A protein surface that mixes exposed hydrocarbon with charged side chains poses a double problem: a binder must cover the nonpolar groups without stripping water from charges it cannot pair. The site considered here, on a CDP-diacylglycerol pyrophosphatase from Burkholderiaceae (possibly a single domain of it), set aromatic and aliphatic residues among several arginines. All structures and binding effects described below were inferred by computation, and none was observed experimentally.

The target sequence was: MRVTIRTTTIPGAPDRAALHRAAVYLNTEEDASPLMVSAWSQREPEAFLAAQRWARNHAYQVSNPRNGTYYGGRTAR

The starting design, a 90-residue minibinder, was: SMRDKLLKEAFRIYQQAMDLVENGDVTDENVDVLAKKLKKVIKRSKDKKARKAMKNGLKAIEAMPSNDSPDEIEDNLIDAFDDVLEELLQ

This is the structural model for those sequences.
Amino acid sequence: MRVTIRTTTIPGAPDRAALHRAAVYLNTEEDASPLMVSAWSQREPEAFLAAQRWARNHAYQVSNPRNGTYYGGRTAR
Amino acid sequence: SMRDKLLKEAFRIYQQAMDLVENGDVTDENVDVLAKKLKKVIKRSKDKKARKAMKNGLKAIEAMPSNDSPDEIEDNLIDAFDDVLEELLQ
Repeated sequence: MRVTIRTTTIPGAPDRAALHRAAVYLNTEEDASPLMVSAWSQREPEAFLAAQRWARNHAYQVSNPRNGTYYGGRTAR
Repeated sequence: SMRDKLLKEAFRIYQQAMDLVENGDVTDENVDVLAKKLKKVIKRSKDKKARKAMKNGLKAIEAMPSNDSPDEIEDNLIDAFDDVLEELLQ
């Protein structure tokens, strides 16, 4: 099964850092609730990698046809 | 911080790698461009652990067998960057 990882960012302010969160969605559902949502992180790669690791551990293939968030369908990484 | 800066730079290169995979553009030339960008980040790094992590990723990218299938090449490229980012996050 294929999933897409989407990152949500709360913009920062002069007195606080931006916060990032990544979520895993099934590609076949237009209005789906996410399968998984990462913790909020001040480091975008940390949020993204948490979602990617979750997807790999659950044997999903990660794809995003237009923004380069594709991941192959390997398990146990 | 220096680690956060290196993390952002490596993540940007990782996103370019993901773009190549998504577009079916993983060629020797395009992989070389990614490798060169990673080399520049390594050259500027003063963080010993970060340098080692990025050098390991570069070595993996440069060692990819030419007779692997396109899917194996794509997976190995992404895996190399996953490993780099994982180390930089520590």

In the starting model, binder helix 1 laid L7, F11, Y14 and M18 along a target patch that included P45 and F48. From helix 4, L85 packed against target L49, while D79, D82 and E86 paired with target arginines. Each mutant was made from, and compared with, the best design up to that point, termed the reference. Mutations always refer to the binder.

The F11L/D82F mutant was predicted to bind far worse, and no reliable complex was obtained. In helix 1, F11 had covered target E44, P45 and F48; in helix 4, D82 had hydrogen-bonded to Q52 and formed a salt bridge with R56. Leucine offers less surface and phenylalanine cannot make those polar bonds, so either mutation could have been responsible.

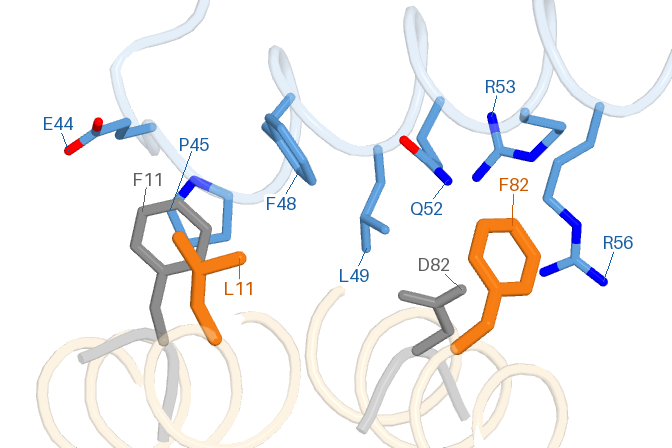
F11L and D82F near target P45, F48, Q52 and R56, with old side chains in gray, new ones in orange and target residues in blue. Here and below, any dashes link polar atoms that lie close in one sampled model; the text counts only contacts that most of the models share.

L7Y/D19E/D82F was also expected to be a much weaker binder, with no dependable placement. In helix 1, L7 had rested on target R43 and P45, whereas D19 had no persistent partner. The recurrence of D82F suggested that a bulky ring suited its polar surroundings poorly, although it was never tested alone.

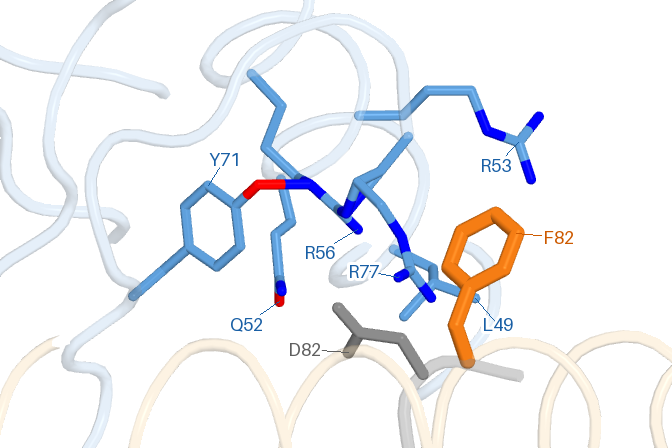
D82F, superimposed on the earlier pose, near target Q52, R53 and R56.

Q15M was computed to be favorable and became the reference. This helix 1 glutamine had only grazed target E44, but methionine packed against F48 and P65, plausibly because its flexible, nonpolar chain could fit against both rings. The binder shifted: M18 reached target V62, D19 hydrogen-bonded to N64 and E22 paired with R2, while D82 lost its bond to Q52.

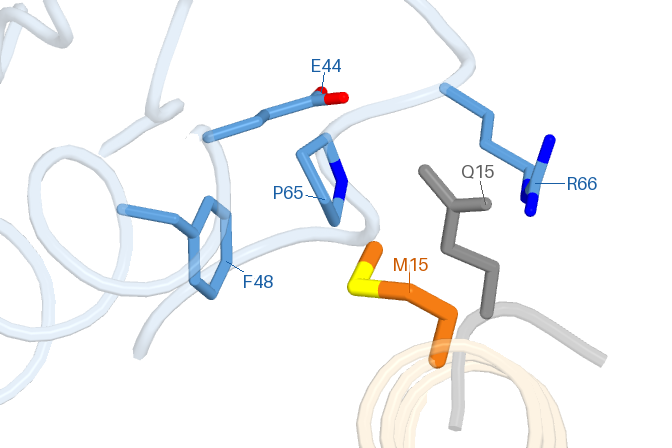
Q15M with target E44, F48, P65 and R66.

Y14F/D79S/L89M was predicted to bind much worse, leaving the binding mode unresolved. Y14 had packed on target F48, D79 had paired with R56, and L89, near the end of helix 4, had lain against R43 and E46. Losing the salt bridge was one possible cause, inseparable from the other changes.

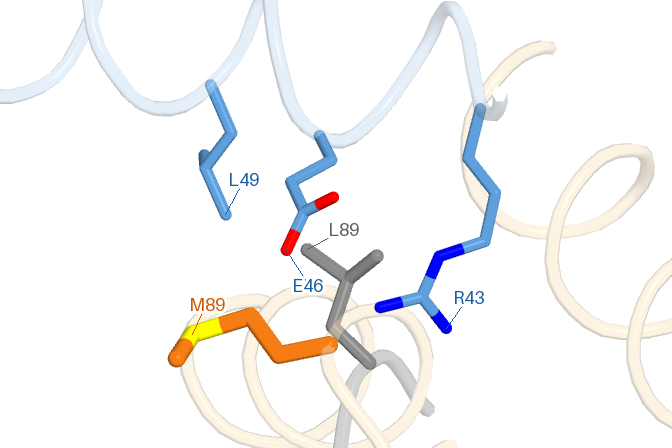
L89M, overlaid on the earlier pose, beside target R43, E46 and L49.

For D4W/F11L, the computed effect was strongly unfavorable, and no credible pose emerged. D4, early in helix 1, had merely brushed target R43. This second setback involving F11L hinted that the aromatic cover over E44, P45 and F48 mattered, though the large tryptophan may have contributed.

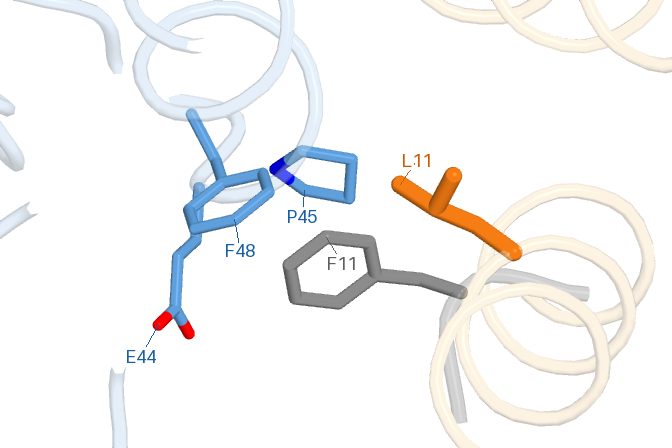
F11L, placed on the earlier pose, against target E44, P45 and F48.

I78D alone was expected to give a far weaker binder, without a well-defined complex. The helix 4 isoleucine had packed against target R56. Although aspartate might seem a natural partner for arginine, it probably placed a charge where an uncharged packing surface was needed, close to the already acidic D79 and D82.

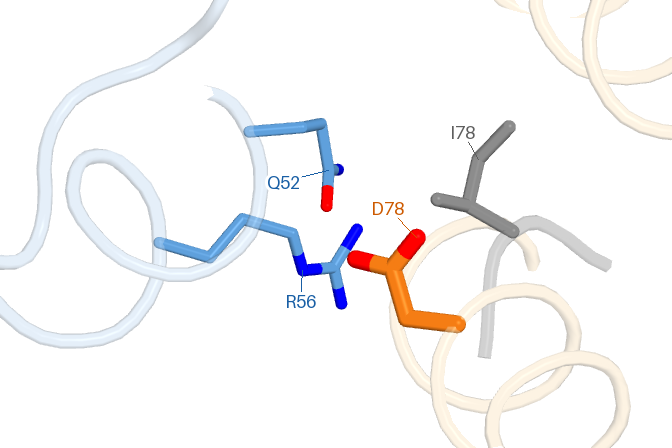
I78D, modelled onto the earlier pose, with target Q52 and R56.

The helix 1 mutant Y14Q/E22H was predicted to bind better and replaced the reference. Q14 exchanged the tyrosine's packing on target F48 for a hydrogen bond to Q52, a suitable amide partner. H22 still touched N64, but lacked the glutamate's salt bridge to R2, its contact with S63 and its bond to the N64 backbone. In the shifted pose, binder D71 took over R2 and packed on Q61, and E74 met S63, while M18 left F48 and V62 and D19 lost N64. Neither mutation could be credited individually.

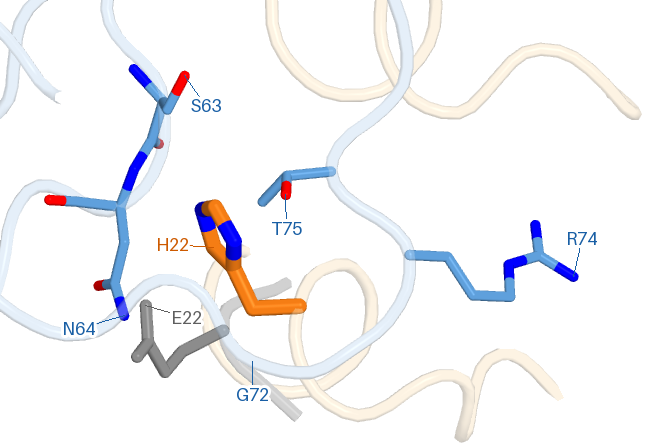
E22H near target S63 and N64, with the old binder laid onto the new pose.

D82S was computed to be unfavorable. The aspartate, by then paired with target R53, gave way to a serine that hydrogen-bonded to Q52. As the binder moved, D75 gained a salt bridge to R56, but packing of L85 on L49, E86 on R53 and E74 on S63 was lost. The new bonds apparently did not compensate in this background.

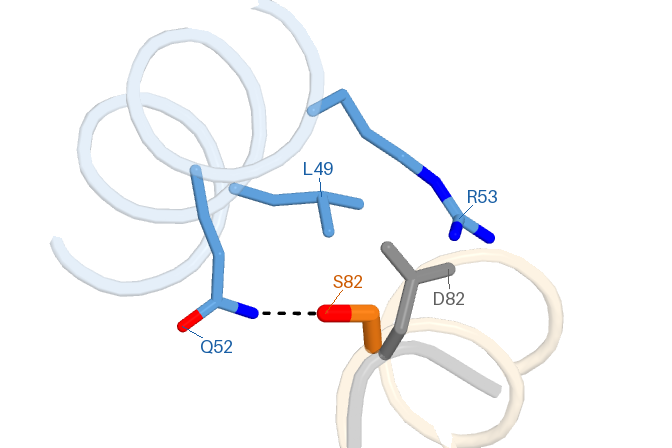
D82S among target L49, Q52 and R53.

Much worse binding was predicted for D19S/E86L, which could not be placed with confidence. D19 had only marginal contact with target N64, whereas E86 in helix 4 had packed and paired with R53. Leucine cannot balance that arginine's charge, making E86L the likelier, though unproven, cause.

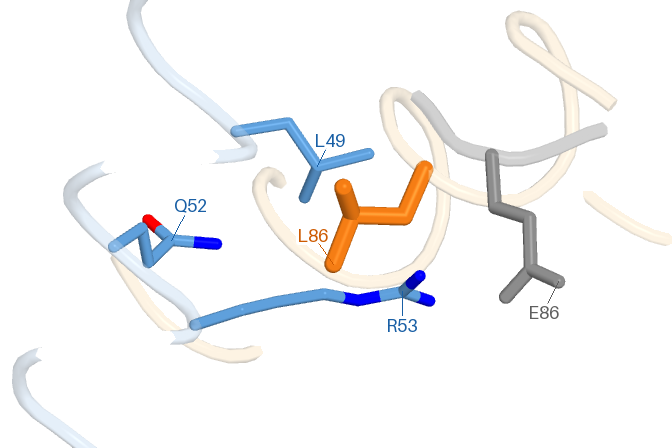
E86L, superimposed on the earlier pose, near target L49, Q52 and R53.

F11Q/D71W was expected to be a far weaker binder and yielded no trustworthy complex. It put a polar amide where F11 had covered target P45 and F48, and a bulky indole where D71, early in helix 4, had engaged R2 and Q61. Either loss might have sufficed.

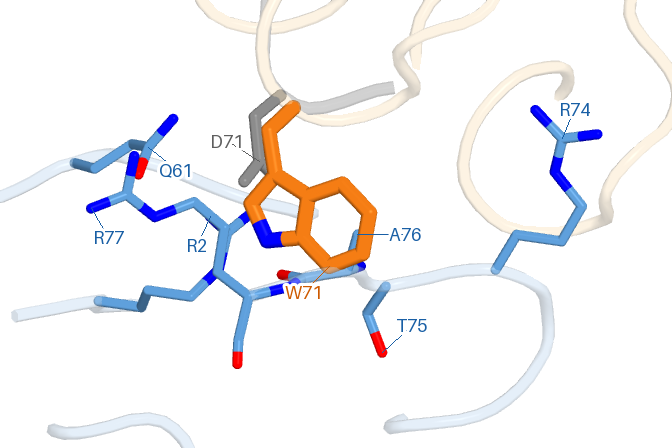
D71W, overlaid on the earlier pose, near target R2 and Q61.

The M18T mutant was predicted to bind worse. Methionine had lightly touched target V62 and S63, and threonine only skimmed Q52 in a shifted pose that brought D82 against L49. These contacts explained little, although a β-branched residue may have been less comfortable in helix 1.

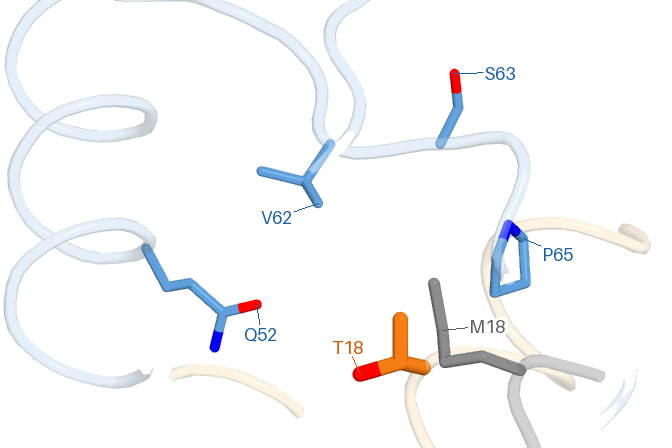
M18T with target Q52, V62, S63 and P65.

Despite its conservative chemistry, L85V was computed to be highly unfavorable, and the pose became uncertain. L85 had packed against target L49. Valine, shorter and less suited to a helix, presumably could not maintain that fit.

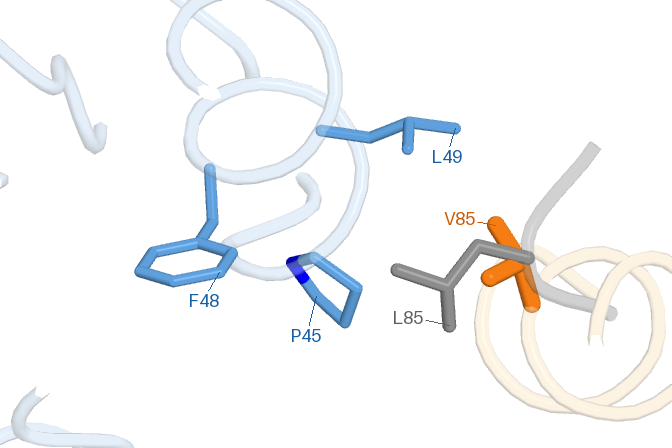
L85V facing target P45, F48 and L49.

G57A was expected to be a stronger binder and was adopted as the reference. Neither residue at this helix 3 position made lasting contact with the target, though the pose shifted. Alanine favors helices more than glycine does, so the benefit may have come indirectly from a steadier fold.

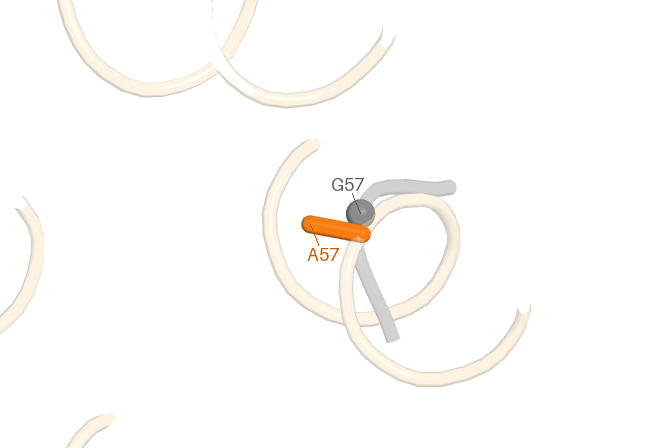
G57A, with no target residue near enough to be drawn.

P70V/L85H was predicted to bind far worse, with no convincing pose. P70, at the start of helix 4, had no regular target partner, while histidine set a polar ring where leucine had met target L49. This agreed with L85V in suggesting a need for leucine's shape, though P70V might have disturbed the fold.

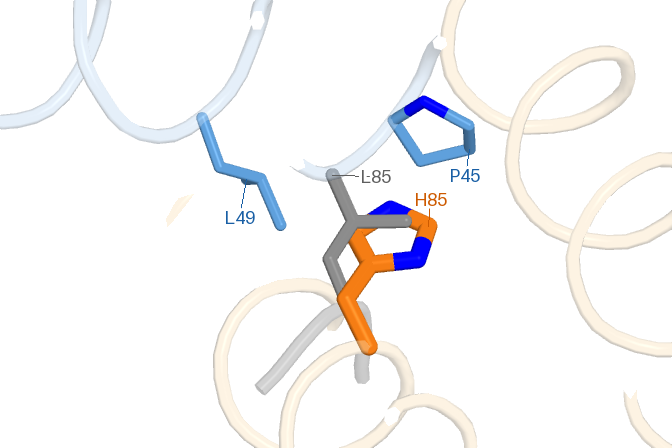
L85H beside target P45 and L49.

Together, H22E/I78T/D82S were computed to be favorable and were carried forward. H22 had touched target N64 and bonded to the R66 backbone; the restored glutamate regained R2, S63 and the N64 backbone. T78 kept the isoleucine's packing on Q52 and V62, relinquished R56 and added a backbone hydrogen bond to Q52. S82 gave up salt bridges to R53 and R56 and contact with L49, but bonded to Q52 and still packed on R53. Binder E74 and D75 gained salt bridges to R2 and R56, respectively. Since D82S alone had been unfavorable, it was either helpful only in this new context or outweighed by its companions.

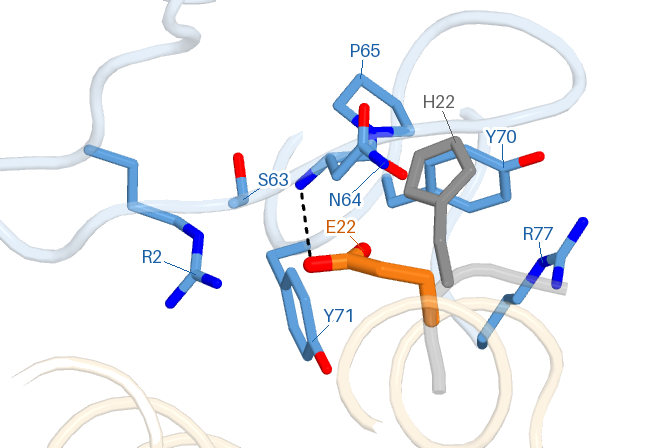
H22E with target R2, S63, N64 and P65.

P70I/F81N was expected to be a much weaker binder. Position 70 remained without a stable target contact, and N81 in helix 4 hydrogen-bonded to target Q52, which phenylalanine had scarcely reached. However, the binder shifted: F11 left E44 and P45 for Y70, L7 lost P45, M18 met N64 and E22 paired with R66. Removing F81 may have loosened the binder's core, at the expense of helix 1 packing.

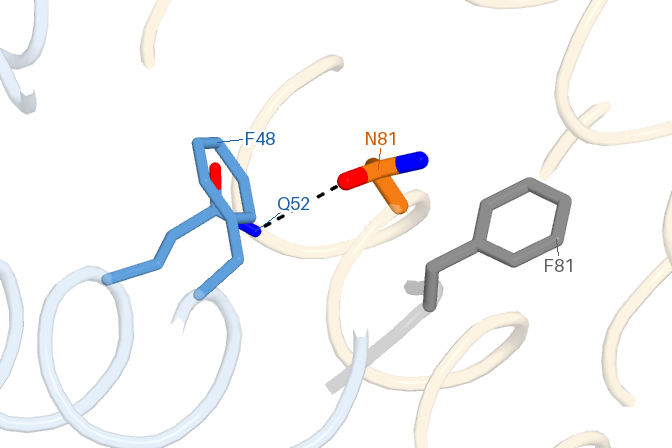
F81N near target F48 and Q52.

The best design overall therefore carried Y14Q/Q15M/G57A/I78T/D82S, with E22 restored. It had a confidently modelled interface and was predicted to bind far better than the starting design.

Its sequence was: SMRDKLLKEAFRIQMQAMDLVENGDVTDENVDVLAKKLKKVIKRSKDKKARKAMKNALKAIEAMPSNDSPDEIEDNLTDAFSDVLEELLQ

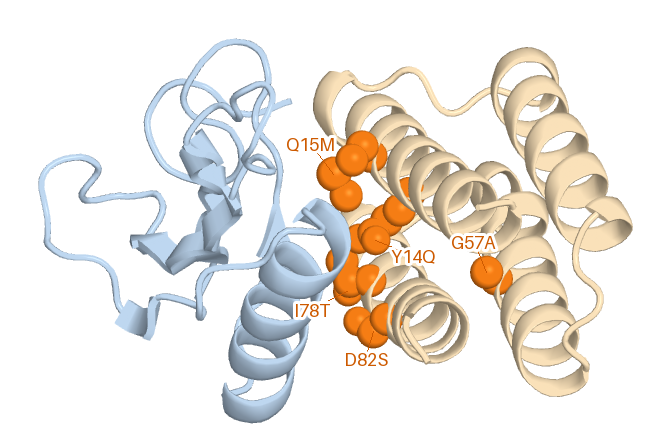
The final complex, with the target in pale blue, the binder in pale orange and side chains differing from the start as orange spheres.

Overall, the predictions favored nonpolar cover for target P45, F48 and L49, supplied by binder L7, an aromatic F11, M15, L85 and L89. Target Q52 was matched by uncharged polar residues at binder positions 14, 78 and 82, although these succeeded only in combinations. Acidic side chains met the surrounding arginines: E22, D71 and E74 for R2, D75 and D79 for R56, and D83 and E86 for R53. Away from the interface, alanine was preferred to glycine at position 57. The predictions argued directly against valine at 85, aspartate at 78 and threonine at 18. Less directly, they disfavored replacing F11, F81 or P70, removing the acids at 71, 79 or 86, and placing a histidine at 85 or a phenylalanine at 82.